Q: An arginine on one helix stands out among the phenylalanines and alanines of this site on the polyhydroxyalkanoic acid system protein of a Planctomycetaceae bacterium. How does an antibody Fv engage it?

The target is: MPAFNAETPHVLGQSEAVERLKSFVDNIREQFKEQVSEMNGEWDDSSLQFSLTTYGFTITGTLNVEDNRVHVDGQLPFAAVAFRGKIQQAIEQELSRALA

The starting Fv is: VH: QVQLQESGPGLVKPSETLSLTCTVSGGSLSNSYFSWVRQPPGKGLEWIGYITLRGLTDYNPSLKSRLTISVDMSKSQFSLTLSSATAADTAVYYCARLYGAPGEPLRPYWGQGTLVTVSS VL: DIVMTQSPLSLPVTPGEPASISCRSSQSLVDSYGDNYLAWYLQKPGQSPQLLIYLASNRASGVPDRFSGSGSGTDFTLKISRVEAEDVGVYYCMQTYDDVYTFGQGTRLEIK

Computed backbone of the complex, before any changes:
Amino acid sequence: MPAFNAETPHVLGQSEAVERLKSFVDNIREQFKEQVSEMNGEWDDSSLQFSLTTYGFTITGTLNVEDNRVHVDGQLPFAAVAFRGKIQQAIEQELSRALA
Amino acid sequence: QVQLQESGPGLVKPSETLSLTCTVSGGSLSNSYFSWVRQPPGKGLEWIGYITLRGLTDYNPSLKSRLTISVDMSKSQFSLTLSSATAADTAVYYCARLYGAPGEPLRPYWGQGTLVTVSS
Amino acid sequence: DIVMTQSPLSLPVTPGEPASISCRSSQSLVDSYGDNYLAWYLQKPGQSPQLLIYLASNRASGVPDRFSGSGSGTDFTLKISRVEAEDVGVYYCMQTYDDVYTFGQGTRLEIK
């Protein structure tokens, strides 16, 4: 499956970043209702296993929270590869905003 | 069984709007995006634009000022309008769906094409 | 716009023989993930175009094994290991790297 990744630095420390991202994830469907139709995720300490449907494509992956960055490793269907750059950029922008 | 069918007028007068609809039947629309491609008689293929579910579009710059592509998910339809038609817009117009579930090869679906002639 | 240049433009082939079509792009089609945004299409006489190869080397669903794609960056090749009568038509390469997709001029494959 085609891969994508995203990375966002932050200065919050792991614990605070996790709390902010839990809130962000809980509200992602309403906040991005024009782009996101489904979001499911399961947290394990500082890692989130997620499934997200955006622009009609289902992407999956892991979001890992570290003391000074957040790193997303994900996968998308071949039909979505043309939009991979836009998906990565949007994720990095929104994570940067959530962790500012 | 997924099928695509173009519909719309085969003859358009100069300066009027060319309008086509592509109806998608059979199967879910998920993991897909949709394209319009045209081919003037005796010439090669020209990409017009694409649309995703939720309306993300990109258009051929040579057509962009006259072009709108839209989607109606409730009817499984996507549409093309090209305003201010000229003889240069005479072509066979194809709609296409690229489907790719996770872990599977791409599965393209094409309409049969419809000739649109722009003439007085 | 990214210009796509095919060669040859006309390709007469004896059935059972191999065929090779070249496509060059005016700029690189590889992204930061290492994927080459190059597709190959076949338009058989009187039919809609059909996707053969995507991301330079992946066969679309239902495409026979005798079709293969290769290349990276700016130089790409479509190969048919043994041409059959049903392979007659016009072959197009297309880039999907840019927001604006562009096709090559086409290569007409004919049985001689």

A: All structures and effects here come from computation, not from experiment. Numbering is sequential along each chain; antibody residues are marked heavy or light, and the rest are the target's.

That arginine, Arg84, forms salt bridges with light Asp31 and light Asp35. Light Tyr33 lies against it and the strand from Ala3 to Asn5. Nearby, Lys86 pairs with heavy Asp58 and light Asp99. Much of the rest is hydrophobic: heavy CDR1 and CDR2 surround Phe83, while heavy Leu106, light Tyr54 and light Leu55 cover Phe78.

Q: What does heavy Y99M do?

A: Predicted affinity decreases sharply. Heavy Tyr99, in CDR3, only grazes Ala79, yet methionine leaves no reliable model of the complex. So slight a contact does not explain the loss; the ring may support the loop.

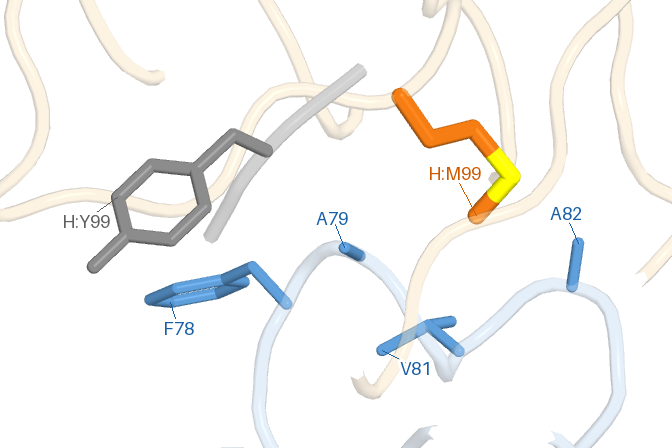
Heavy Y99M is overlaid on the earlier pose near Phe78 and Ala79, with the old side chain gray, the new one orange and target residues blue. Each close-up shows one of several predicted models, with close polar atoms joined by dashes; the discussion ignores those that don't recur across predictions.

Q: What about heavy L56I, L98F and E104D together?

A: They are expected to hurt badly, and the binding position becomes uncertain. Heavy Leu56 in CDR2 rests against Tyr55 and Phe83, while the two CDR3 residues merely brush Ala79 and Phe78. Altered branching or added bulk could spoil the fit, but no replacement is isolated.

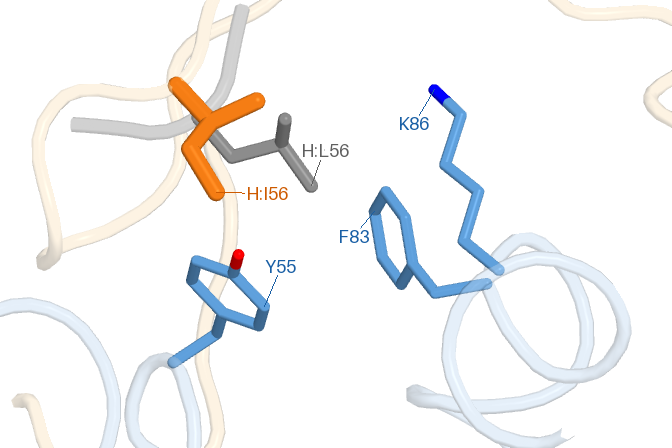
Heavy L56I is overlaid on the earlier pose beside Tyr55, Phe83 and Lys86.

Q: And heavy L98Q with light Y33T and Y54V?

A: This design is predicted to bind more weakly. In CDR1, light Thr33 still meets Arg84 and hydrogen-bonds to it, but loses the tyrosine's strand packing and its hydrogen bonds to Gln88 and the Asn5 backbone. That shorter reach is a plausible cause, since light Val54 retains contact with Phe78 and heavy Gln98 remains marginal at Ala79.

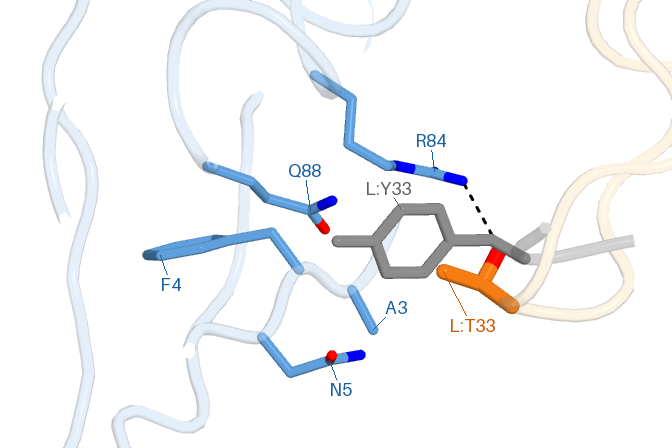
Light Y33T is shown with Ala3, Phe4, Asn5, Arg84 and Gln88.

Q: How does heavy G103L fare?

A: It is computed to be very unfavorable. This CDR3 glycine just reaches Met1, and leucine gives no dependable pose. The loop may need a backbone turn that glycine makes easily, or lack room for a side chain.

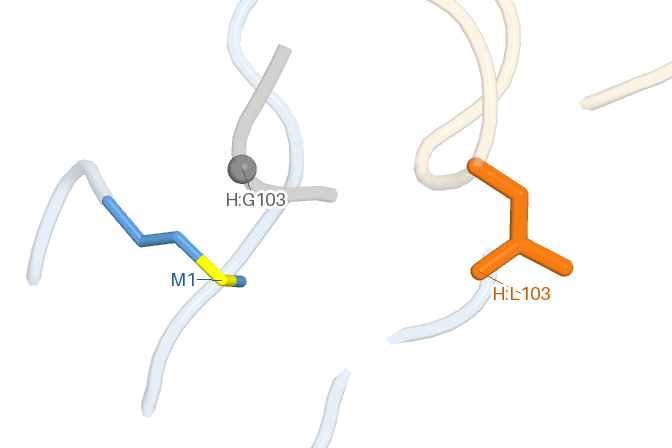
Heavy G103L is overlaid on the earlier pose near Met1.

Q: What happens with heavy R54F and A101G plus light Y37L?

A: Predicted affinity increases, and all three carry forward as the best design so far. In CDR2, heavy Arg54 lies against Tyr55; phenylalanine keeps that contact and adds Glu34 and Gln35, perhaps because a flat ring fits this edge better. Heavy Gly101 skims Pro77, as the alanine does. Light Leu37 gives up a hydrogen bond to Arg84 and most contact with Val81, so the gain belongs to the combination.

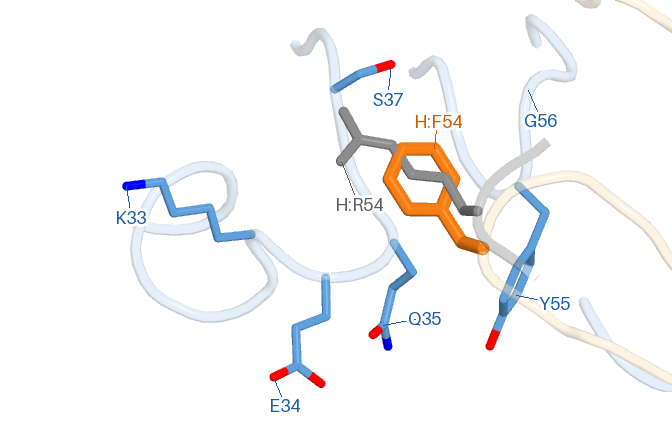
Heavy R54F is shown with Glu34, Gln35, Ser37 and Tyr55.

Q: On that background, what does light Y54R do?

A: The design is predicted to bind far more weakly, with no settled placement. This framework tyrosine leans on Phe78, and a flexible, charged arginine probably suits that hydrophobic spot poorly.

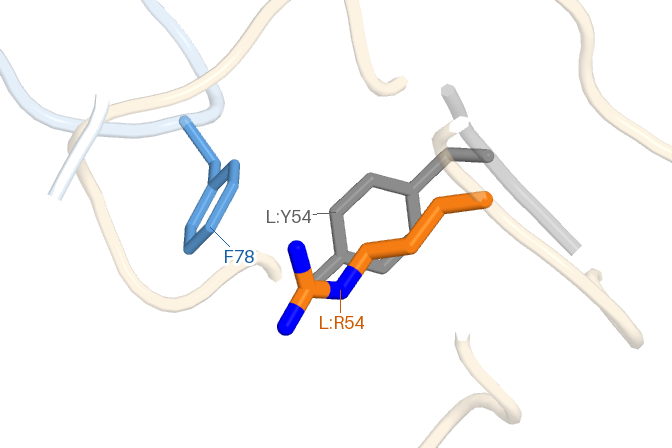
Light Y54R is overlaid on the earlier pose beside Phe78.

Q: What about heavy S30R and P102I with light Y97F?

A: Predicted affinity is essentially unchanged, so none is kept. Heavy Arg30 trades a faint Gly56 contact for a salt bridge to Glu38. Heavy Ile102 extends the proline's Met1 contact to Ile59, Thr60, Leu76 and Pro77. Neither ring at light 97 steadily meets the target. The contacts do not explain why these additions bring no gain.

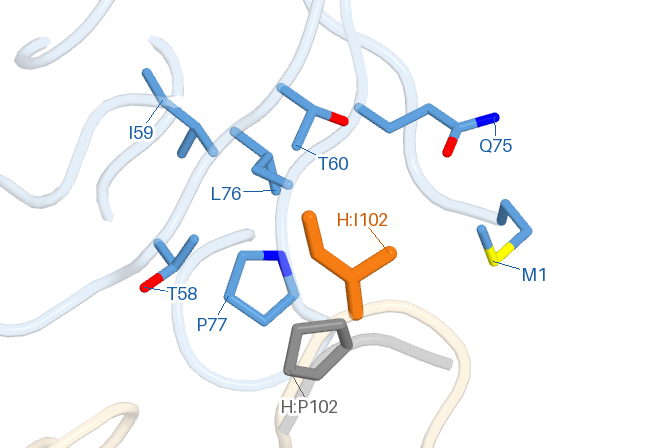
Heavy P102I is shown with Met1, Ile59, Thr60, Leu76 and Pro77.

Q: And heavy G100Y?

A: It is expected to hurt greatly. This CDR3 glycine sits close to Pro77, Phe78 and Ala79, touching them lightly. With tyrosine the complex cannot be placed reliably, which suggests too little space for a ring.

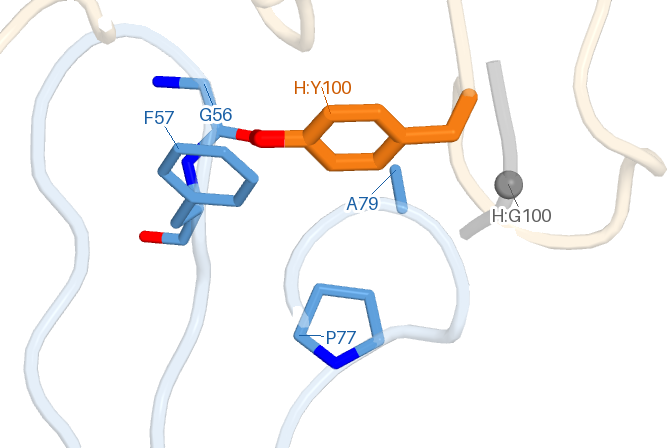
Heavy G100Y is shown with Gly56, Phe57, Pro77 and Ala79.

Q: What comes of heavy S32G?

A: Predicted affinity decreases steeply. Heavy Ser32 hardly meets Phe57, yet glycine leaves the pose unresolved. Added flexibility might unsettle CDR1, where its neighbors, heavy Asn31 and heavy Tyr33, both hold the target.

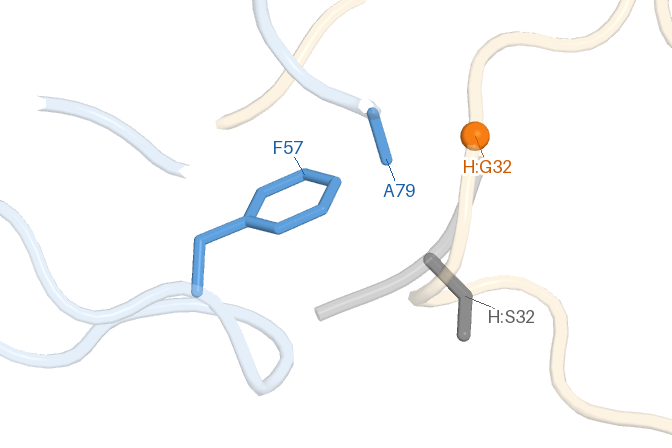
Heavy S32G is shown with Phe57 and Ala79.

Q: How do heavy S30R, P102I and P108D behave together?

A: The set is computed to be strongly unfavorable. No trustworthy pose shows what replaces the old Gly56 and Met1 contacts. The first two replacements are tolerated alongside light Y97F, so suspicion falls on heavy P108D. That proline has no lasting target contact but may shape the base of CDR3.

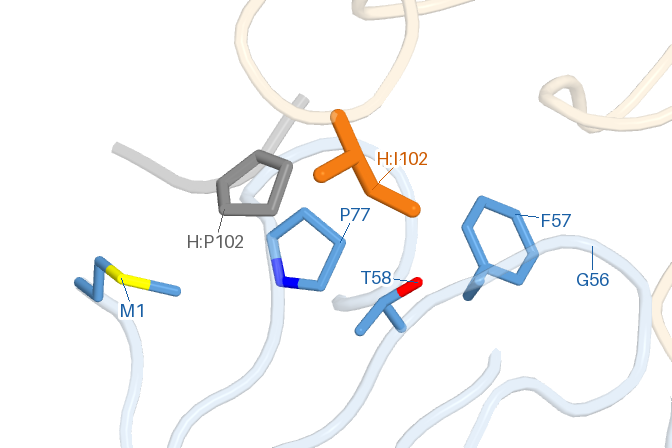
Heavy P102I is overlaid on the earlier pose near Met1, Thr58 and Pro77.

Q: What about heavy N31M, Y33L and G101F?

A: This design is predicted to bind much more weakly, and its arrangement is uncertain. Beforehand, heavy Asn31 hydrogen-bonds to the backbones of Gly56 and Thr58, heavy Tyr33 covers Ala79 and Phe83, and heavy Gly101 skirts Pro77. Lost polar bonding, reduced aromatic packing and crowding could each contribute.

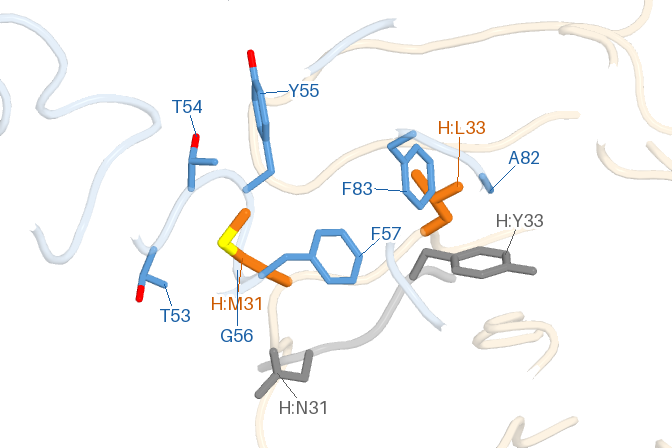
Heavy N31M and Y33L are overlaid on the earlier pose near Gly56, Phe57 and Phe83.

Q: And heavy N31F and P102F with light Y33A?

A: Predicted affinity decreases greatly, and no clear pose emerges. Alanine removes the light-chain ring spanning the strand and Arg84, while bulky rings replace the hydrogen-bonding heavy Asn31 and the proline beside Met1. Both designs that shorten light Tyr33 lose ground, though neither changes it alone.

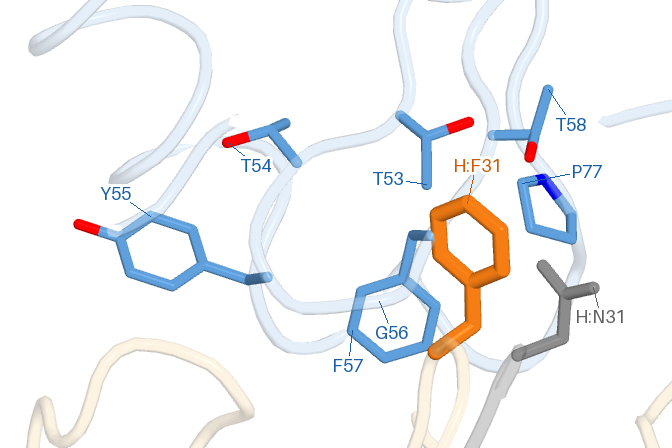
Heavy N31F is overlaid on the earlier pose near Gly56, Phe57 and Thr58.

Q: What does light Y101W do?

A: It is expected to help, and it joins the best design so far. This CDR3 tyrosine scarcely reaches Ala82, whereas tryptophan presses against both Ala82 and Phe83. The larger ring probably fills spare room along the hydrophobic helix face. Light Asp99 also regains its starting salt bridge to Lys86, although heavy Tyr33 leaves Ala79.

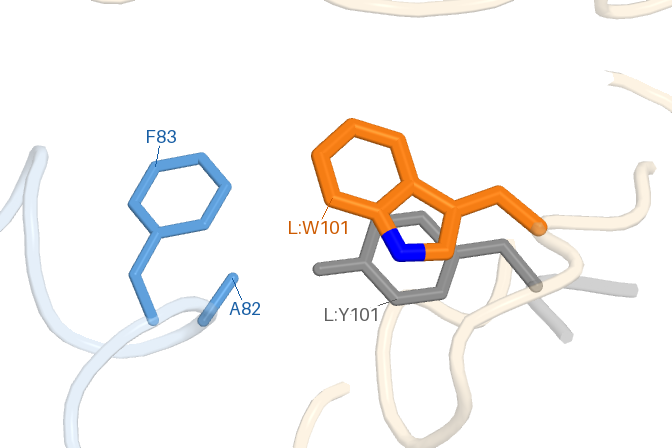
Light Y101W is shown with Ala82 and Phe83.

Q: How about heavy S30R and P102I with light L55P?

A: The combination is computed to be favorable, and all three are kept. Heavy Ile102 exchanges the proline's Met1 contact for Ile59, Thr60, Leu76 and Pro77, a largely nonpolar patch that seems suited to a branched side chain. Heavy Arg30, like the serine, only grazes Gly56.

In CDR2, light Pro55 keeps Phe78 but loses Val81, and light Asn58 takes over from light Tyr54 against Phe78. The same heavy pair brings no gain with light Y97F, so the accompanying replacements may matter, and the isoleucine cannot take sole credit.

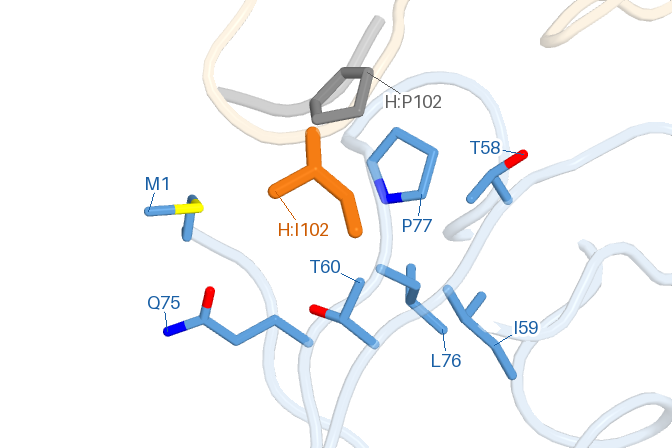
Heavy P102I is shown with Met1, Ile59, Thr60, Leu76 and Pro77.

Q: What follows from heavy T57A and P108D with light P55L?

A: Predicted affinity decreases sharply. Neither heavy position steadily touches the target before or after, and light Leu55 still meets Phe78. Yet heavy Ile102 loses Ile59, Thr60 and Leu76, while heavy Asn31 and heavy Thr52 gain contacts. An indirect shift of CDR3 would fit both designs containing heavy P108D, though neither isolates it.

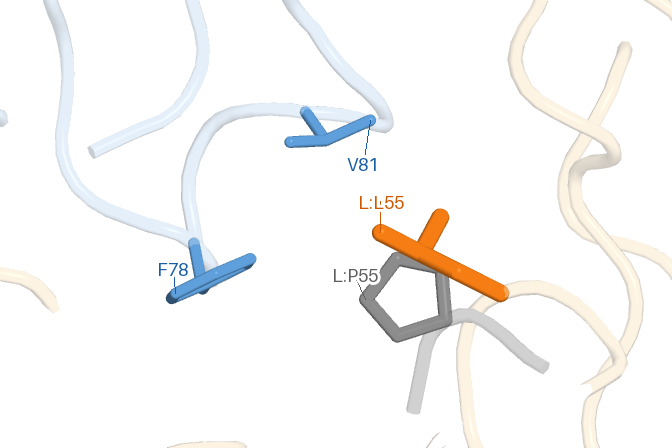
Light P55L is shown with Phe78 and Val81.

Q: Which design is best overall?

A: The one carrying heavy S30R, R54F, A101G and P102I with light Y37L, L55P and Y101W. It is predicted to bind far more tightly than the start, with a confidently modelled interface.

Its sequence is: VH: QVQLQESGPGLVKPSETLSLTCTVSGGSLRNSYFSWVRQPPGKGLEWIGYITLFGLTDYNPSLKSRLTISVDMSKSQFSLTLSSATAADTAVYYCARLYGGIGEPLRPYWGQGTLVTVSS VL: DIVMTQSPLSLPVTPGEPASISCRSSQSLVDSYGDNLLAWYLQKPGQSPQLLIYPASNRASGVPDRFSGSGSGTDFTLKISRVEAEDVGVYYCMQTYDDVWTFGQGTRLEIK

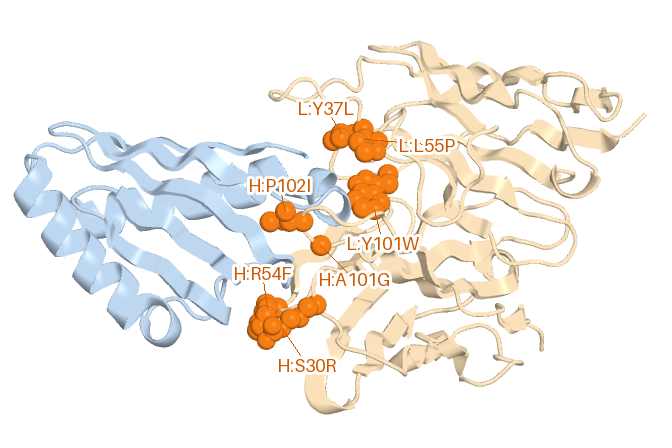
The whole final complex shows the target in pale blue and the antibody in pale orange, with side chains that differ from the start as orange spheres.

Q: What does this target want from a binder?

A: The predictions favor acidic partners for its helix charges: light Asp31 and light Asp35 for Arg84, heavy Asp58 and light Asp99 for Lys86. They also favor keeping light Tyr33 along the strand and heavy Asn31 bonded to the target's backbone.

The hydrophobic surface suits rings and aliphatic side chains: heavy Tyr33, heavy Tyr50, heavy Leu56 and light Trp101 around Phe83; heavy Phe54 at Tyr55; heavy Leu106 and light Pro55 at Phe78; and heavy Ile102 by Ile59 and Leu76. Only the tryptophan's benefit is isolated.

The predictions disfavor bulk at heavy Gly100 and heavy Gly103, methionine at heavy 99, glycine at heavy 32, arginine at light 54, and probably aspartate at heavy 108. Most of these positions hardly touch the target, so sparse contact does not make a residue safe to replace.